# Reworking a minibinder against a YmaF family protein

The target, a YmaF family protein from Eubacteriales: MPKHSHSYSGATTYNQGHIHHYGGITSKAQSGVPHNHGMRGITTFNDGHEHNYVTETSPAIDLPDGRHYHSFRTRVEFEDGHIHYMSGYTSAD

The starting minibinder, 92 residues long: RNPSDLDPDDLDDVSRFNRAIMRLLDKAMTMRSAGEFAAAIRRDPILAAYLDLVVEELERMVANARRTGEERTKGNIYRVAREWLDAWRASR

Predicted complex (target, then binder):
């Protein structure tokens, strides 16, 4: 079974008068078996700073057509005296 | 590290790639023209080294935002990314 990854994107929660955007690819995981993916990166620069993040997605959520996606929910790393939360869904694969 | 050596199983490599994507979006939000964008790429060796992969991934991000309706609800960032991707491909 080949390995695969997903794309993701979104906006953080509002805090301290602003939001950030985020996006990228997940790490690869084995197709066709129970799996999660790693997510690591930075947000866009806004309000004079950016936030790093690292997390892991949910297990695969199956679609009726045989594809799957994942959910994620995490806090970005503390920076500039505050945090934001990021949550959403990856692309289907 | 050379982008052609990117290992998607390595989370640090994935993080560098994702950082390059975010820096491209930040530049796109501040640039006024494709010429200004090209000049900025020439001055950023990390972005320049990742460029082909970053452009491909920006395309996927825009497609995903369009599919989920996020392009309409999450502001202009994905529209700006799409416009710059179109201009960049036309300039090749």
């Amino acid at each position: 079974m080949p390995k695969h990854s997903h794309s993701y994107s979104g906006a953080t929660t509002y805090n301290q008068g602003h939001i950030h955007h985020y996006g990228g690819i997940t790490s690869k995981a084995q197709s066709g078996v129970p799996h999660n993916h790693g997510m690591r990166g930075i947000t866009t620069f806004n309000d004079g700073h950016e936030h790093n993040y690292v997390t892991e997605t949910s297990p695969a959520i199956d679609l009726p057509d045989g594809r799957h996606y994942h959910s994620f929910r995490t806090r970005v790393e503390f920076e500039d005296g505050h945090i934001h939360y990021m949550s959403g869904y990856t692309s289907a694969d | 590290r050379n982008p052609s050596d990117l290992d998607p199983d390595d989370l640090d490599d994935v993080s560098r790639f994702n950082r390059a994507i975010m820096r491209l979006l930040d530049k796109a939000m501040t640039m006024r023209s494709a010429g200004e964008f090209a000049a900025a790429i020439r001055r950023d060796p990390i972005l320049a080294a990742y460029l082909d992969l970053v452009v491909e991934e920006l395309e996927r991000m825009v497609a995903n935002a369009r599919r989920t309706g996020e392009e309409r609800t999450k502001g202009n960032i994905y529209r700006v990314a799409r416009e710059w991707l179109d201009a960049w491909r036309a300039s090749r």

The site lies mostly on target strands, including S7–G10, H21–I25 and G38–I42, plus nearby loops. Binder helix 1 runs past target I25, R40 and I42 toward F45, while helices 4 to 6 sit around target S9 and H21. All structures and outcomes here are model predictions, so experiments might show something different.

## 1. N18→T

This replacement is predicted to weaken binding greatly. N18, in helix 1, lies against target G24 and hydrogen bonds to Y8 and the backbone of I25 and R40. With threonine, the binder has no reliable placement, perhaps because a branched side chain fits poorly so close to the strands.

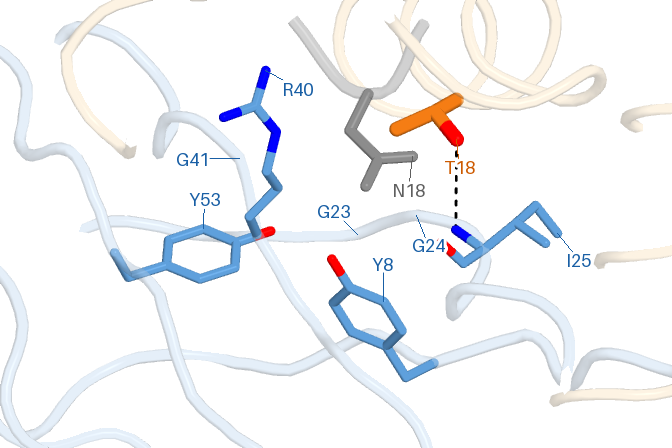
N18→T, with the old side chain gray, the new one orange, and target residues including Y8, G24, I25 and R40 blue. Each close-up shows one of several predicted models, with close polar atoms joined by dashes; the description keeps to bonds found in a majority of the models.

## 2. N18→D

Aspartate also ranks far worse, and its complex is too uncertain to interpret. It keeps asparagine's shape but trades the amide's hydrogen bond donor for a negative charge, which probably suits the target's backbone carbonyls badly.

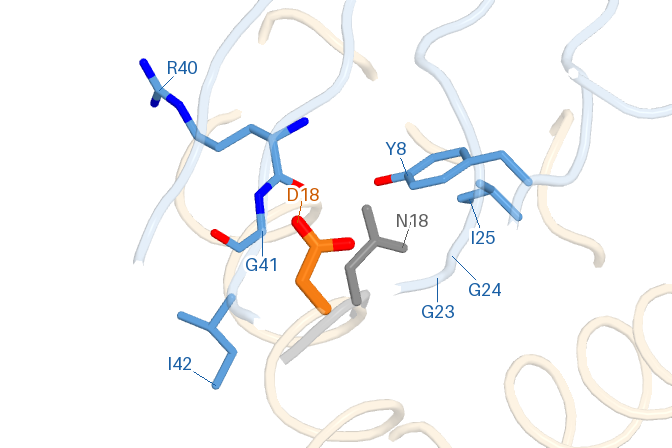
N18→D, overlaid on the earlier pose, with target Y8, G24, I25 and R40.

## 3. P8→L

Computed binding goes up. In this binder loop, proline rests on target K28 and shares a backbone hydrogen bond with it. Leucine keeps both interactions and also reaches target I25, while binder V14 picks up target S27. Covering more of the hydrophobic I25 plausibly explains the gain, and L8 joins the running best.

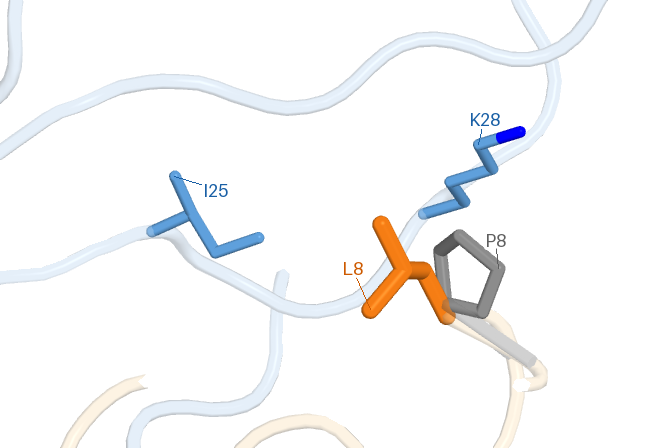
P8→L beside target I25 and K28.

## 4. N64→D

The ranking hardly moves, so N64 stays. This helix 4 asparagine touches target S91, whereas aspartate finds no lasting partner. That contact seems to contribute little.

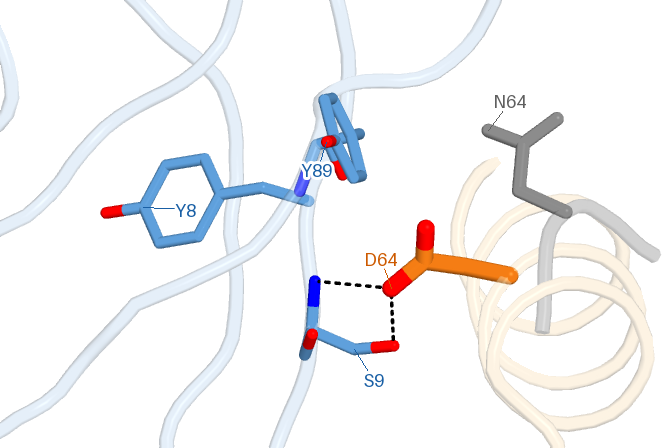
N64→D, with the old binder overlaid on the new pose, near target Y8, S9 and Y89.

## 5. N18→S

Predicted binding is about unchanged. Serine exchanges asparagine's hydrogen bonds for new ones to target Y53 and the backbone of G23 and I42, with some contacts shifting elsewhere. A small, unbranched hydroxyl side chain can apparently find an alternative network that threonine cannot. The running best keeps N18.

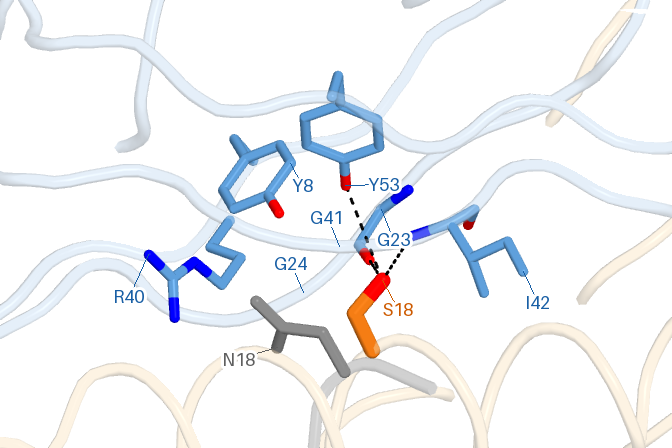
N18→S among target Y8, G23, I42 and Y53.

## 6. F17→W

Tryptophan ranks about level with the running best and is not kept. Either ring lies on target I25 from helix 1, and the larger one finds no additional partner.

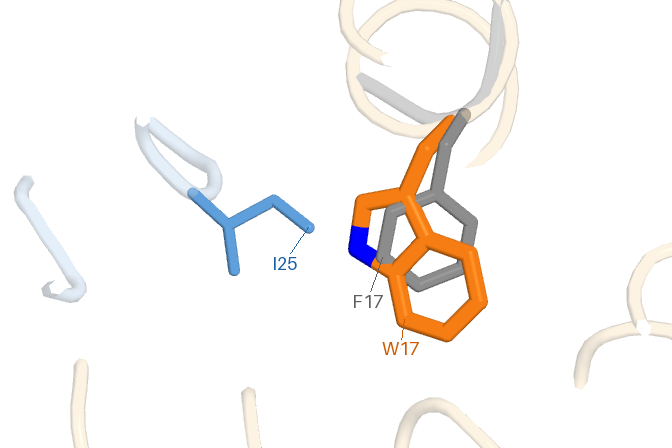
F17→W next to target I25.

## 7. K74→Y

Tyrosine is predicted to strengthen binding. In the running best, this helix 5 lysine has no consistent contact with the target. Tyrosine lies across target S9, G10, A11 and H21 and hydrogen bonds to the backbone of G10 and A11. A flat ring with a polar tip likely suits the backbone exposed around a glycine.

Elsewhere, binder R67 gains a hydrogen bond to the backbone of target T90, and binder Y78 stops packing against target S9. Y74 is carried forward.

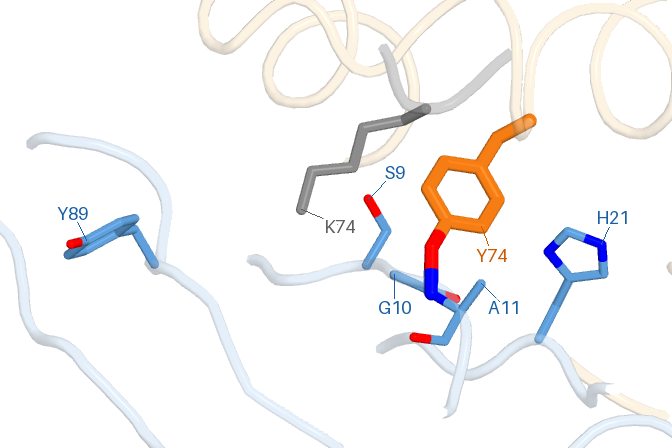
K74→Y with target S9, G10, A11 and H21.

## 8. V14→R

Computed binding drops sharply. Valine in helix 1 nestles against target loop residues T26 and S27, and the arginine variant cannot be placed with confidence. A long, charged side chain probably lacks room there.

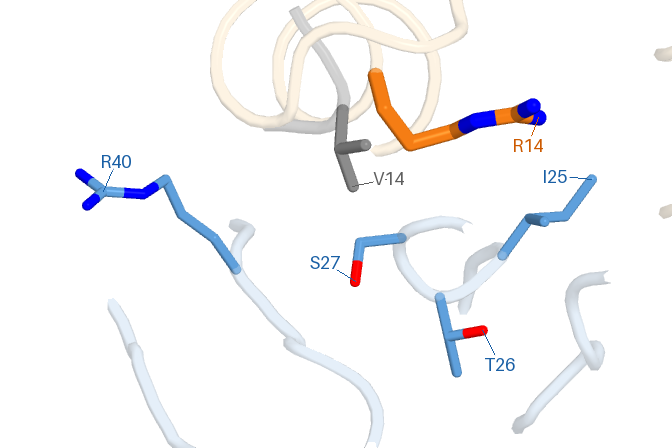
V14→R near target I25, T26, S27 and R40.

## 9. M22→L

Leucine ranks far worse. Methionine extends from helix 1 to target Y22, G23, I42 and T43, but leucine meets only G23 and T44. Binder D26 also loses its packing against target T44 and F45 and its hydrogen bond to the F45 backbone. The slim, flexible methionine seems to fit where a branched chain cannot, helping to seat the next helical turn.

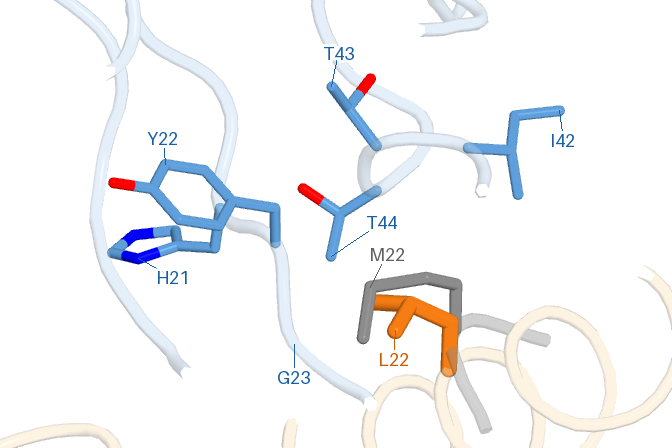
M22→L among target Y22, G23, I42, T43 and T44.

## 10. A65→L

Predicted binding holds steady, and A65 remains. Alanine in helix 4 only grazes target S9, and leucine makes fuller contact. Binder Y78 gains a hydrogen bond to the backbone of target Y22, but binder Y74 loses its packing against target S9 and G10, so the changes may cancel.

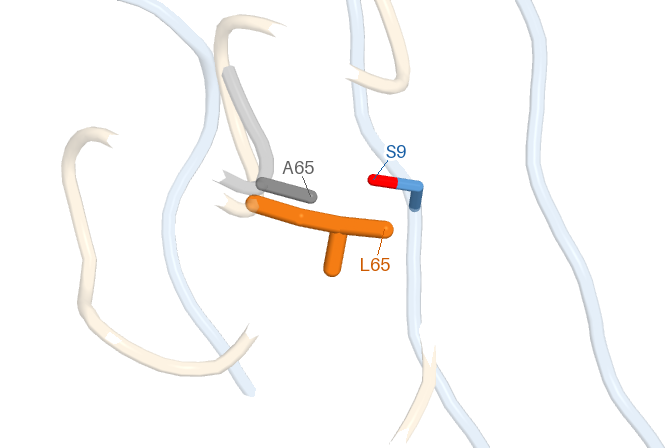
A65→L beside target S9.

## 11. D12→A

This replacement makes little difference to the ranking and is not adopted. It removes the salt bridge from helix 1 to target R40 and adds nothing in its place. Salt bridges open to water often contribute little, which may be the case here.

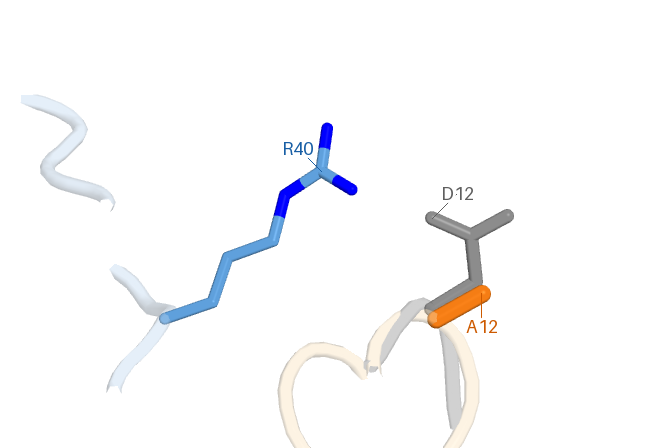
D12→A opposite target R40.

## 12. R67→F

Computed binding stays about the same, so R67 is retained. Phenylalanine gives up the hydrogen bond from helix 4 to the backbone of target T90 and merely brushes that residue. The bond therefore looks dispensable.

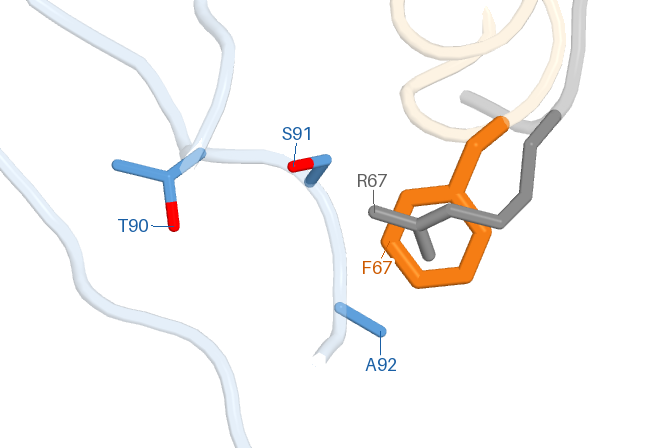
R67→F near target T90, S91 and A92.

## 13. I77→R

The variant ranks much like the running best, which keeps I77. Isoleucine in helix 6 leans on target H21, while arginine hardly reaches it. This position appears to carry little of the interface.

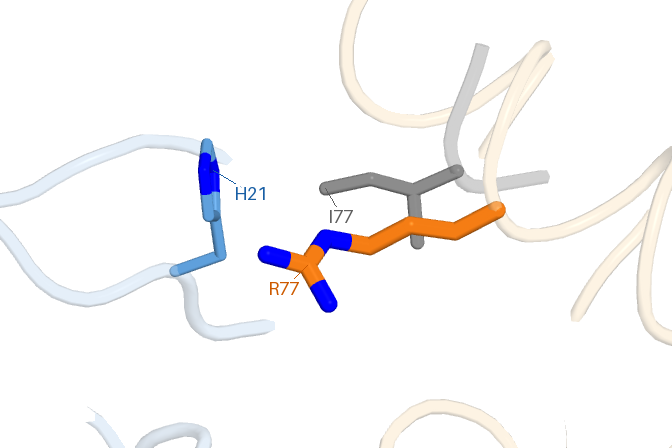
I77→R next to target H21.

## 14. E57→F

Phenylalanine is predicted to strengthen binding greatly. The helix 4 glutamate hydrogen bonds to target S7 and touches G24 and I25, whereas the ring settles over target S9, G23 and G24. Adjacent glycines leave a flat patch of strand, which an aromatic face probably covers better than a carboxylate that must shed water.

Binder L11 and R60 gain contacts with target M39 and S91, respectively, while binder M61, N64 and R67 lose theirs with target G23, S91 and T90. F57 enters the running best.

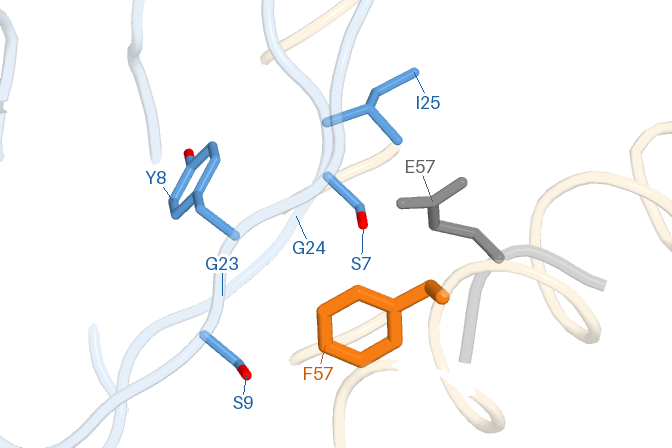
E57→F with target S7, S9, G23, G24 and I25.

## 15. S15→A

There is no real change in predicted binding, and S15 stays. Both residues sit against target R40 from helix 1, suggesting that the hydroxyl is unnecessary.

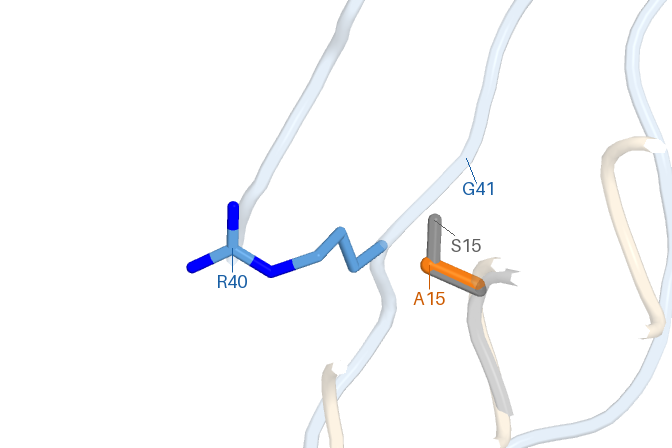
S15→A beside target R40 and G41.

## 16. N18→H

With histidine, computed binding goes down steeply. No dependable pose emerges to replace asparagine's network with target Y8, I25 and R40. Histidine can form hydrogen bonds, but its ring is probably too bulky for a spot that accepts asparagine and serine.

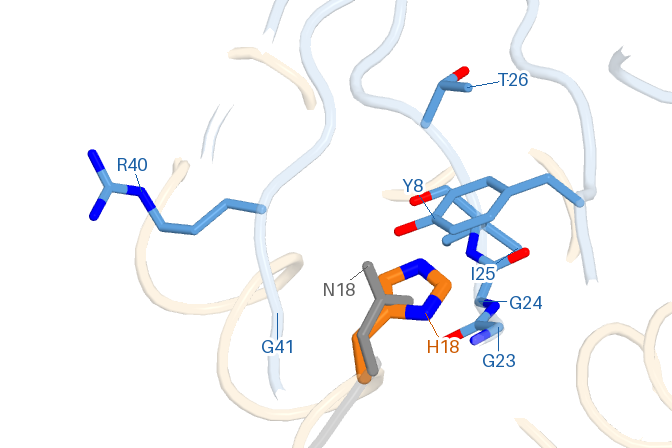
N18→H, overlaid on the earlier pose, with target Y8, G24, I25 and R40.

## 17. T73→Q

Glutamine ranks far worse. Threonine in helix 5 only skims target I19 and H21, and glutamine touches target A11 and H21 just as lightly, while binder I77 gains contact with H21. These contacts do not explain the loss.

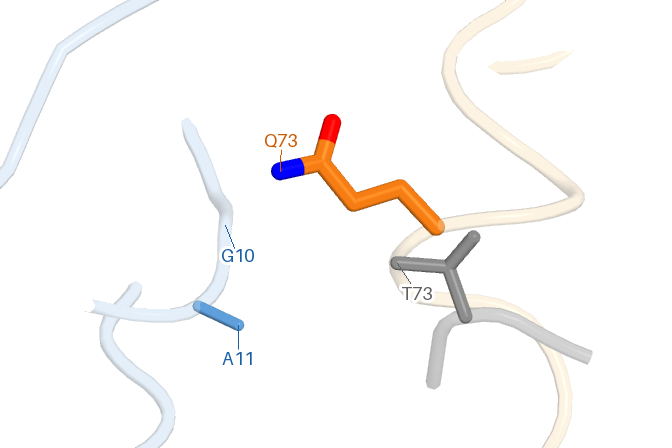
T73→Q, with the old binder overlaid on the new pose, near target G10 and A11.

## 18. T73→F

Phenylalanine, too, is predicted to weaken binding greatly, so T73 stays. The ring meets target H21 more fully than threonine does, but binder F57 shifts from target S9 and G23 toward S7 and I25. Binder Y74 gains target S9, and binder R60 leaves target S91. Displacing F57 may contribute, though glutamine fares badly without that shift, so both may simply be too large here.

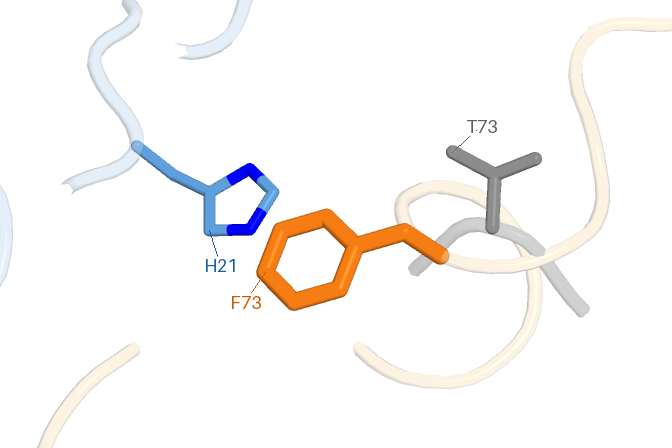
T73→F, with the old binder overlaid on the new pose, beside target H21.

## The final design

The overall best carries P8→L + K74→Y + E57→F and ranks far better than the start: RNPSDLDLDDLDDVSRFNRAIMRLLDKAMTMRSAGEFAAAIRRDPILAAYLDLVVEFLERMVANARRTGEERTYGNIYRVAREWLDAWRASR

Its interface is predicted with confidence. Binder L8 and F57 keep the contacts they arrive with, although Y74 now retains only its packing against target H21.

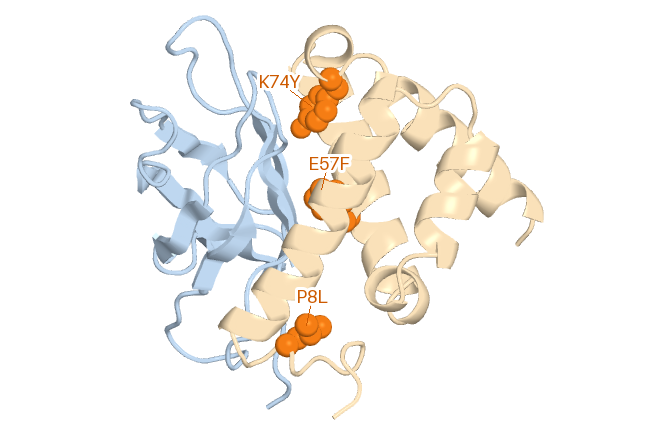
The final complex, with the target pale blue, the binder pale orange, and the side chains from P8→L + K74→Y + E57→F as orange spheres.

## What this target wants

The predictions favor a closely fitted helix 1. Binder position 18 needs a compact, neutral hydrogen bonding residue, asparagine or serine, rather than threonine, aspartate or histidine. Position 22 prefers methionine to leucine against target Y22 and I42, and position 14 prefers a small valine to arginine.

Around that helix, computed binding benefits from covering the strands: an aromatic ring at binder position 57 over target G23 and G24, tyrosine at 74 by target H21, and leucine at 8 on target I25. The polar contacts of binder D12 and R67 appear optional, and extra bulk at 17 or 65 brings no predicted gain. The predictions also argue against enlarging binder T73, however slight its contact with the target looks.